The target was a eukaryotic protein containing a UBC core domain, the fold of ubiquitin-conjugating enzymes. Its site combined an exposed strand running from H3 to I9, the nearby I20, and a helical face bearing M72, E73, L76, V77 and R80.

Target sequence: MRHWTGTIIGPPNTVHDGRIYTLKIYCDENYPNKPPQVRFETRVAMNGVSDTGVVDLQRFPLLASWNREDTMEKVLVVLRREMASPANRKLPQPQEGTIY

The binder was a nanobody, numbered here sequentially along its chain.

Starting sequence: EVQLVESGGGLVQPGGSLRLSCAASGFTISTYFMAWFRQAPGKEREGVSGIIISNNFRYYADSVKGRFTISSDNAKNTVYLQMNSLRPEDTAVYYCARLYVYQGVVLYNDDYIYWGKGTLVTVSS

This is the structural model for those sequences.
């Protein structure tokens, strides 16, 4: 099985508060030795996420030096934490619930 | 043994209402993310609404906000979905699911989640 669904509950006290984000996570045979491929389905504006929803793990310090002990769950937790960072917490967002 | 039993589906005219129930056994609903999903013919299963009872969090998909209300009765270990102002596009099989939430995130695939058998809702125009 190589496809997983991730859900992020928007952090409180941010522009993401009250929103739910759905992500698709793809793992090939190299996982967990190499990081998964991650894409938002729910539109989001945040640093490290492209205008097509693709997540660049190299843009996140805790994920950039991928370790075989890292997990898909950690990816989601790190992304959620970054939504609350100063660069992202007030960043204007697409209409809630829209998808790519 | 964990079980989720949905009920309350049926045929209803547009603008009508239905109340779905998800009776849970084998675990306590108050410690999980309990959710409703739906699947229309030929479409992928999609999230509709969810509740984390322990922190009073409630989620609604944009397509159902203002029309659907999720609630629970902890004494009956049951989650409800009140569906008002129903539209033909709400026609689907509705499934109850139990999901584990960790630090505000959920990770799953369909083979991994325990689903009920579903209850059919048909909204005929």
């Amino acid at each position: 099985m190589r496809h997983w669904t991730g859900t992020i509950i928007g952090p409180p006290n941010t522009v993401h508060d009250g929103r739910i984000y759905t992500l698709k996570i793809y793992c090939d045979e190299n996982y967990p030795n190499k990081p998964p491929q991650v894409r938002f389905e729910t539109r989001v504006a945040m640093n490290g996420v492209s205008d097509t929803g693709v997540v660049d793990l190299q843009r996140f310090p805790l994920l950039a030096s991928w370790n075989r002990e890292d997990t898909m769950e950690k990816v989601l937790v790190v992304l959620r934490r970054e939504m609350a960072s100063p660069a992202n917490r007030k960043l204007p967002q697409p209409q809630e619930g829209t998808i790519y | 043994e964990v079980q989720l039993v949905e009920s309350g589906g049926g045929l209803v005219q547009p603008g009508g209402s239905l109340r779905l129930s998800c009776a849970a056994s084998g675990f306590t609903i108050s410690t999980y993310f309990m959710a409703w999903f739906r699947q229309a013919p030929g479409k992928e299963r999609e999230g509709v609404s969810g509740i984390i009872i322990s922190n009073n969090f409630r989620y609604y998909a944009d397509s159902v906000k203002g029309r659907f209300t999720i609630s629970s009765d902890n004494a009956k270990n049951t989650v409800y979905l009140q569906m008002n102002s129903l539209r033909p596009e709400d026609t689907a099989v509705y499934y109850c699911a139990r999901l584990y939430v960790y630090q505000g995130v959920v990770l799953y695939n369909d083979d991994y989640i325990y689903w009920g058998k579903g209850t059919l809702v048909t909204v005929s125009s």

Its CDR3 paired with the target's strand through backbone hydrogen bonds, while CDR2 lay against the target's I9 and I20. All structures and binding outcomes were computed by a model, and none was measured in an assay. Each mutant was compared with the template, the best design up to that point. Every swap named is in the binder.

The first mutant, V106I+N109D, altered CDR3, where V106 bonded to the backbone of the target's T7 and N109 rested on the target's W4. Scored against the target, it showed essentially no change in predicted affinity, and the template stayed. I106 kept the bond and added packing on T7, and D109 still met W4. The binder's F33 reached the target's I20 while its Y112 left W4, so small gains and losses may have cancelled.

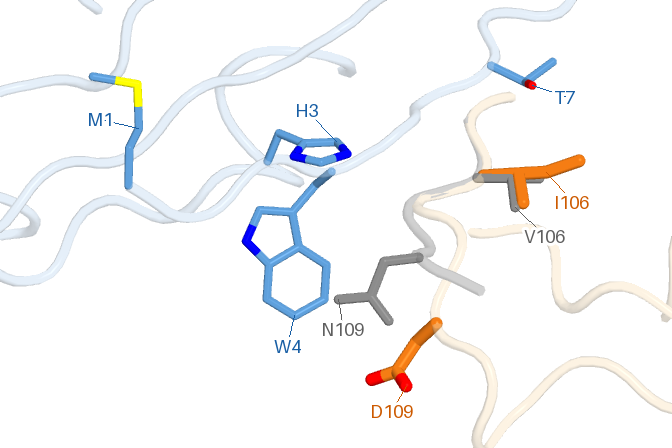
V106I+N109D near the target's W4 and T7, with old side chains gray, new ones orange and target residues blue. Dashes in these pictures mark polar contacts in a single prediction; a bond that most other predictions lack is treated as absent in the text.

V105K+V106Y replaced the valine nestled among the target's I8, L76, V77 and R80, along with its strand-paired neighbor. Upon these swaps, the complex was predicted to form far less readily. No reliable pose emerged. Lysine would bring charge into a largely nonpolar hollow beside an arginine, though the tyrosine could also have contributed.

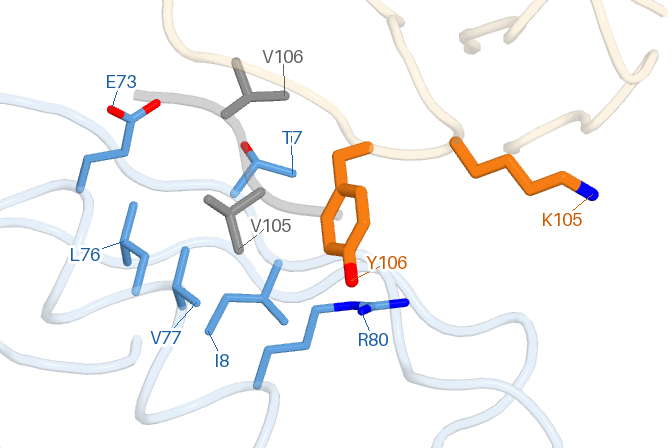
V105K+V106Y laid onto the template's pose, near the target's T7, I8, L76, V77 and R80.

V101A+V105Y changed the same hollow-filling valine and V101, which only grazed the target's I9. The pair left the nanobody a much weaker binder in the prediction. The model could not place it with confidence. Because V101 made so little contact, an aromatic ring too large for the hollow was the likelier cause.

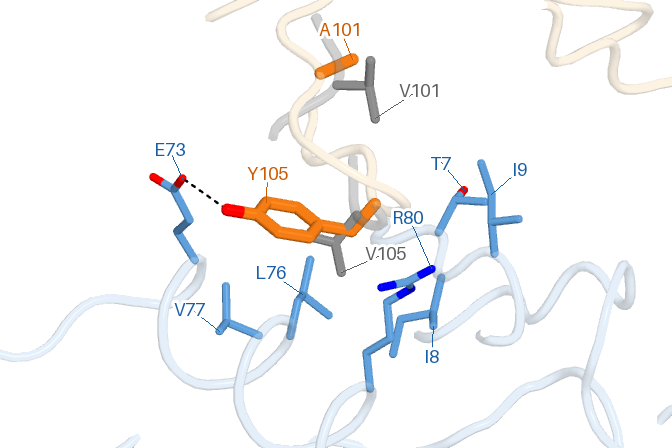
V101A+V105Y with the target's I8, I9, L76, V77 and R80.

G104A+V105G removed that valine's side chain and added a methyl group to G104, whose backbone bonded to the target's I9. These swaps were predicted to make the nanobody bind much worse. Its position became uncertain. An emptied hollow, a crowded position 104, or both could have been responsible.

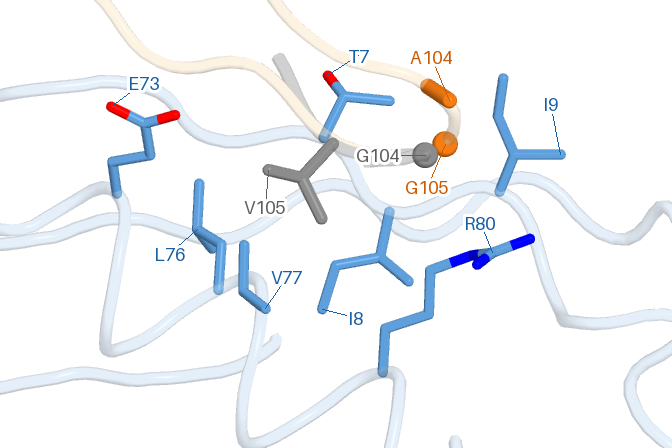
G104A+V105G with the target's I8, I9, L76, V77 and R80.

I29L+Y112T paired a CDR1 residue lacking steady target contact with a CDR3 tyrosine that lay against the target's W4. In the model it appeared to improve binding, and it became the template. T112 still touched W4 and L29 remained out of steady contact, so the contacts did not explain the gain.

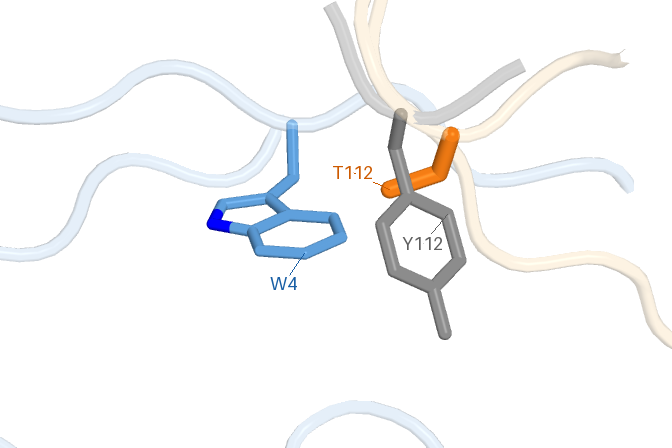
Y112T beside the target's W4.

G104D+N109W altered the glycine bonded to the target's I9 and the asparagine on its W4. Benchmarked against the template, this mutant ranked far lower for predicted binding. No dependable arrangement was found. Aspartate might seem suited to the target's nearby R80, but glycine permits tight approaches and backbone angles that other residues resist. The bulky tryptophan was another suspect.

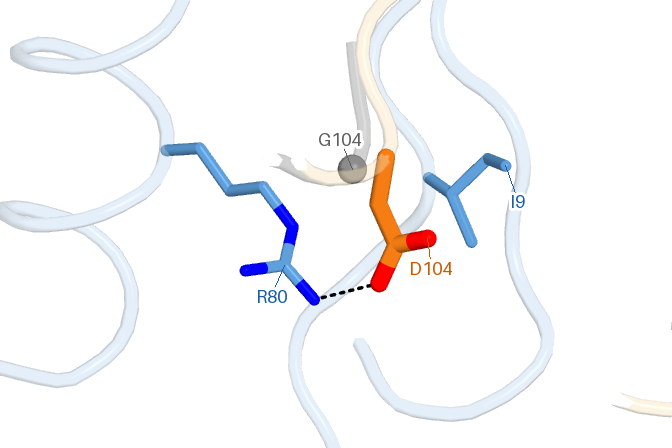
G104D near the target's I9 and R80.

I52D+V105Y changed a CDR2 residue that brushed the target's I9, together with the valine between the target's strand and helix. It showed a large loss in computed affinity. Its placement was unresolved, as with the earlier Y105 mutant. That repetition cast suspicion on the tyrosine, although a charge beside I9 may have added to the cost.

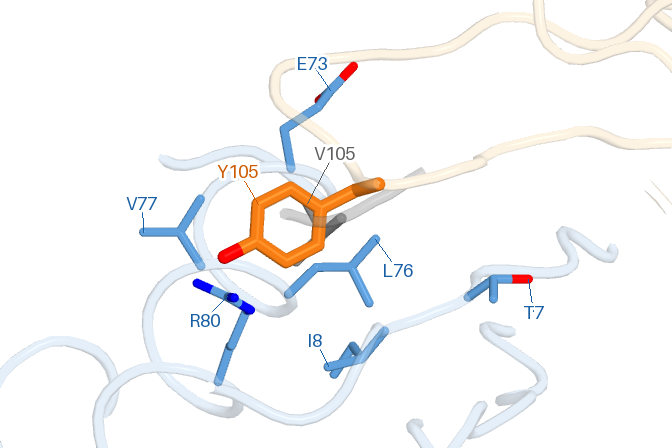
V105Y with the target's I8, L76, V77 and R80.

F33H+G104P replaced a CDR1 phenylalanine, which in this template touched the target's I20, and the glycine paired with the target's I9. With these swaps, the modelled complex formed far less readily. P104 retained a backbone bond to I9 and pressed on R80, but H33 had no steady contact and the pose shifted. Despite new contacts elsewhere, the binder's F57, Y59 and Y102 lost the target's I9, I20 and V77, respectively. A rigid proline may have forced the loop to sit differently.

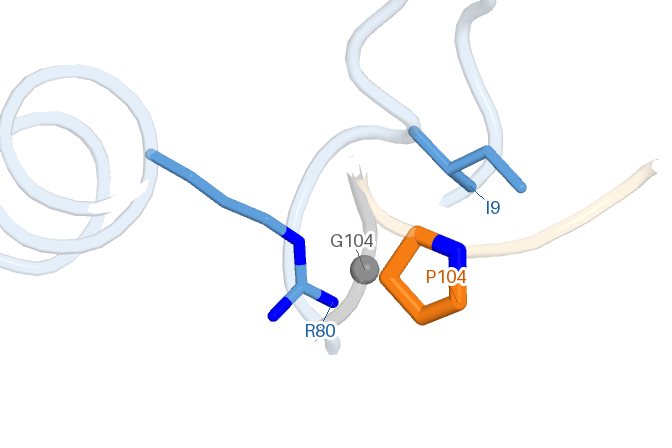
G104P near the target's I9 and R80.

V105M+N109F put larger nonpolar residues in place of the valine in the hollow and the asparagine on the target's W4. It left the nanobody a far weaker predicted binder. No convincing pose was obtained. Nonpolar character alone may not suffice at 105, where methionine lacks valine's compact, strand-favoring shape, but F109 could equally have been at fault.

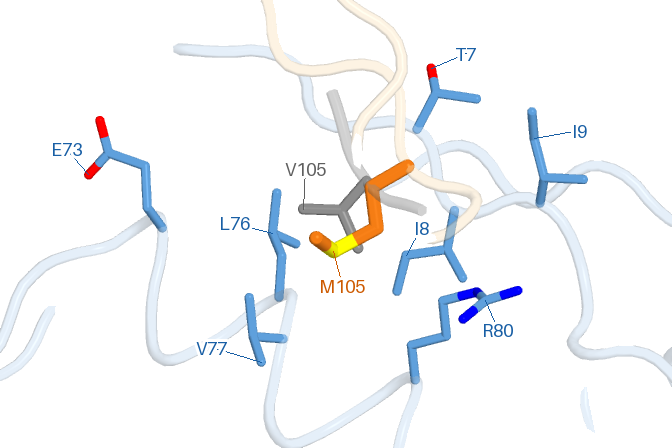
V105M with the target's I8, L76, V77 and R80.

F57Q+Y108H changed the CDR2 ring lying on the target's I9 and I20, and the CDR3 tyrosine that packed against and backbone-bonded to its T5. The swaps were predicted to make the nanobody bind worse. H108 preserved both interactions, whereas Q57 merely skimmed the target's D17. The binder's I52 and Y59 picked up the target's I9 and R19, respectively, but probably could not make up for the missing ring.

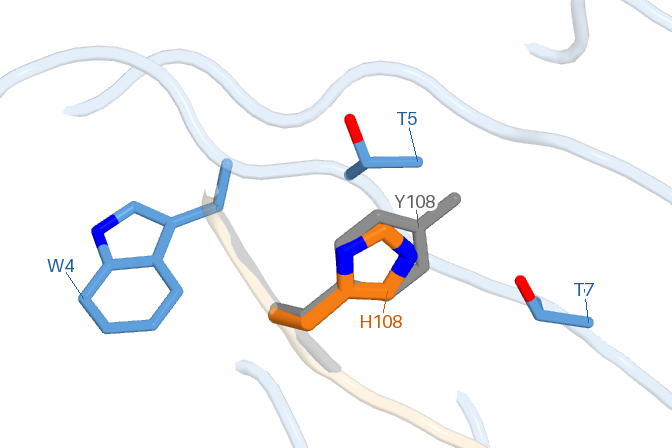
Y108H with the target's W4, T5 and T7.

F57Y+L107K added a hydroxyl to that CDR2 ring and replaced the leucine set among the target's W4, M72, E73 and L76. It appeared to impair modelled binding severely. The nanobody had no well-defined position. Although E73 offered an opposite charge, burying lysine among the other, nonpolar residues was probably more costly than the added hydroxyl.

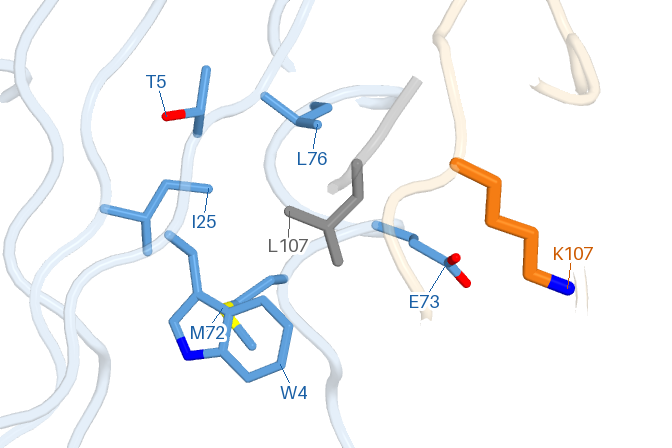
L107K with the target's W4, M72, E73 and L76.

F33L+L107I changed that leucine to its isomer and replaced the ring touching the target's I20. Against the template, it ranked about equally for predicted binding and was not kept. I107 held the leucine's contacts and also reached the target's I25, while L33 lost steady contact. The pocket seemed to accept another aliphatic residue of the same size.

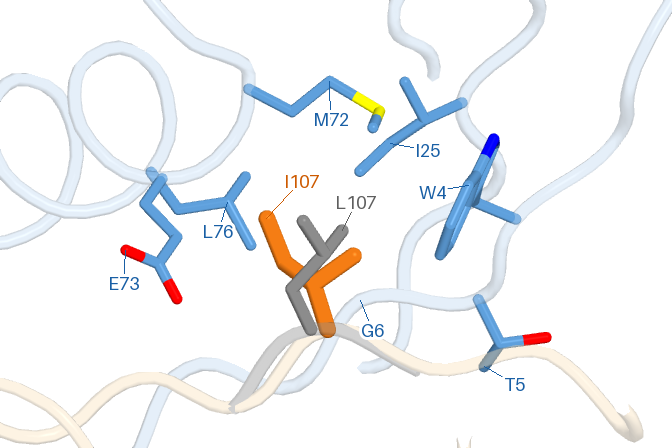
L107I with the target's W4, I25, M72, E73 and L76.

G104P+L107F altered both the glycine bonded to the target's I9 and the leucine beside its W4. The result was a large loss in predicted affinity. No trustworthy pose remained. Proline had already featured in a poorly ranked mutant, so the cost of a ring at 107 could not be separated out.

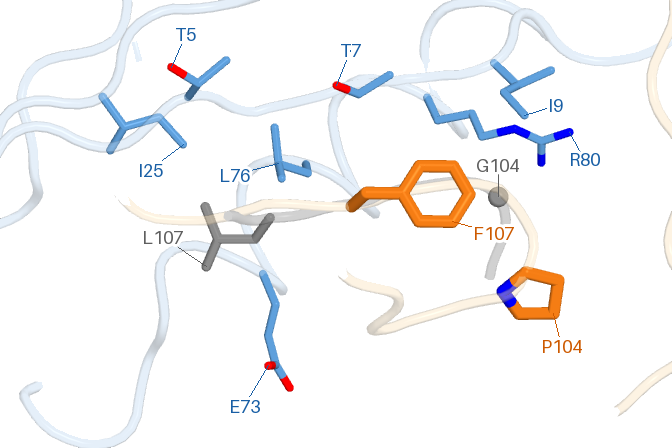
G104P+L107F with the target's I9, I25, E73, L76 and R80.

V106I+Y108T changed the residues paired with the backbone of the target's T7 and T5. Upon these swaps, the complex was predicted to form more readily, and the mutant became the template. Both backbone bonds persisted. I106 added packing on T7, and T108 traded packing on T5 for a further hydrogen bond to its backbone, although the binder's T112 left W4. Both new residues are β-branched and suit a strand. V106I had brought no net gain alongside N109D, which hinted at a role for T108 without isolating it.

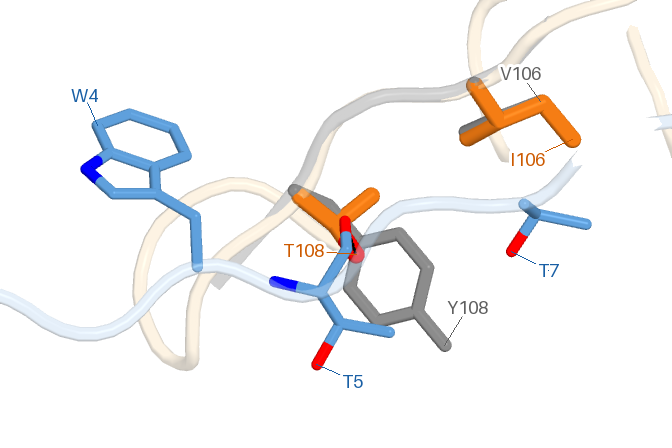
V106I+Y108T with the target's W4, T5 and T7.

F33Y+N55L changed the CDR1 ring on the target's I20 and a CDR2 asparagine without steady target contact. It left the nanobody a stronger predicted binder and was adopted as the template. Y33 still lay on I20, and L55 made no lasting contact either, so the source of the gain was unclear.

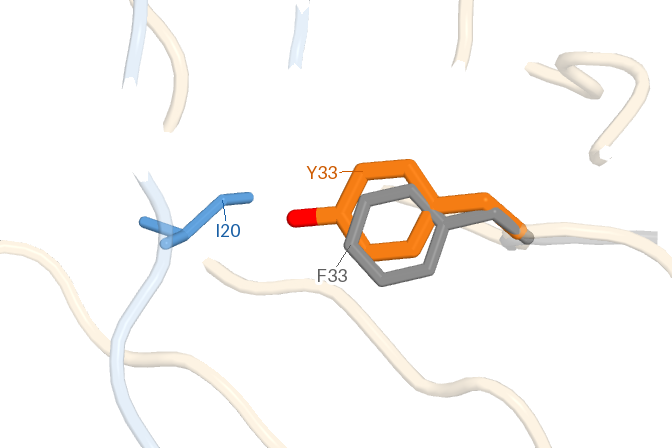
F33Y beside the target's I20.

F57E+G104T replaced the CDR2 ring, by then resting on the target's I9 and G18, and the glycine bonded to I9. The model predicted that it would bind much worse. T104 lost that backbone bond and instead hydrogen-bonded to and packed against the target's R80, which E57 only grazed. The binder's V105 left the target's I8, its I52 left I9, and its Y59 moved from I20 to I9. New polar contacts, including one from the binder's Y100 to the target's E73, apparently did not offset the disturbed pairing and packing.

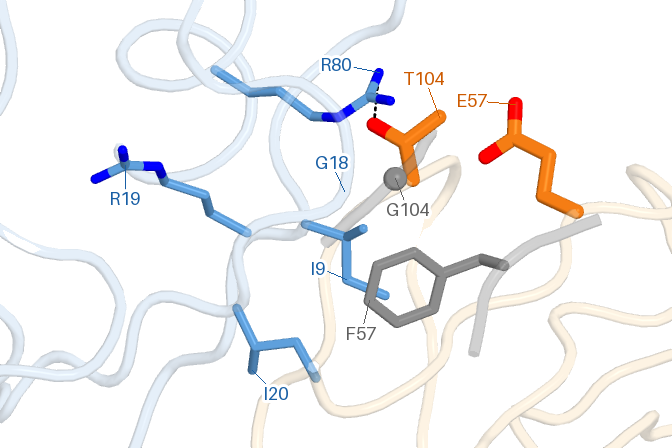
F57E+G104T with the target's I9, G18, I20 and R80.

The best design carried I29L+F33Y+N55L+V106I+Y108T+Y112T. It ranked far above the start for predicted binding, and its interface was modelled with confidence.

Final sequence: EVQLVESGGGLVQPGGSLRLSCAASGFTLSTYYMAWFRQAPGKEREGVSGIIISLNFRYYADSVKGRFTISSDNAKNTVYLQMNSLRPEDTAVYYCARLYVYQGVILTNDDTIYWGKGTLVTVSS

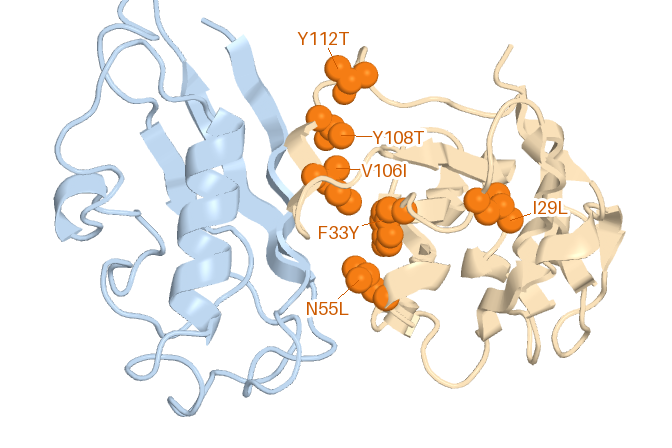
The final complex, with the target pale blue, the binder pale orange and side chains differing from the start as orange spheres.

The predictions favored a binder whose CDR3 paired with the target's strand, joining binder positions 104, 106 and 108 to the target's I9, T7 and T5. That meant glycine at 104, with isoleucine at 106 and threonine at 108 doing well together. They favored a compact valine at 105, against the target's I8, L76, V77 and R80, and leucine or isoleucine at 107, against W4, M72, E73 and L76. Around this core, the binder's Y102 and Q103 covered the helix and its N109 met W4, while I52 and aromatic residues at 33, 57 and 59 covered the target's I9 and I20.

Since swaps always came in pairs, what to avoid was an inference. The predictions went against every mutant that replaced G104 or V105, or that carried lysine or phenylalanine at 107, a large ring at 109, or a more polar residue at 57. They favored keeping the strand pairing and close nonpolar fit over adding charges to match the target's E73 or R80.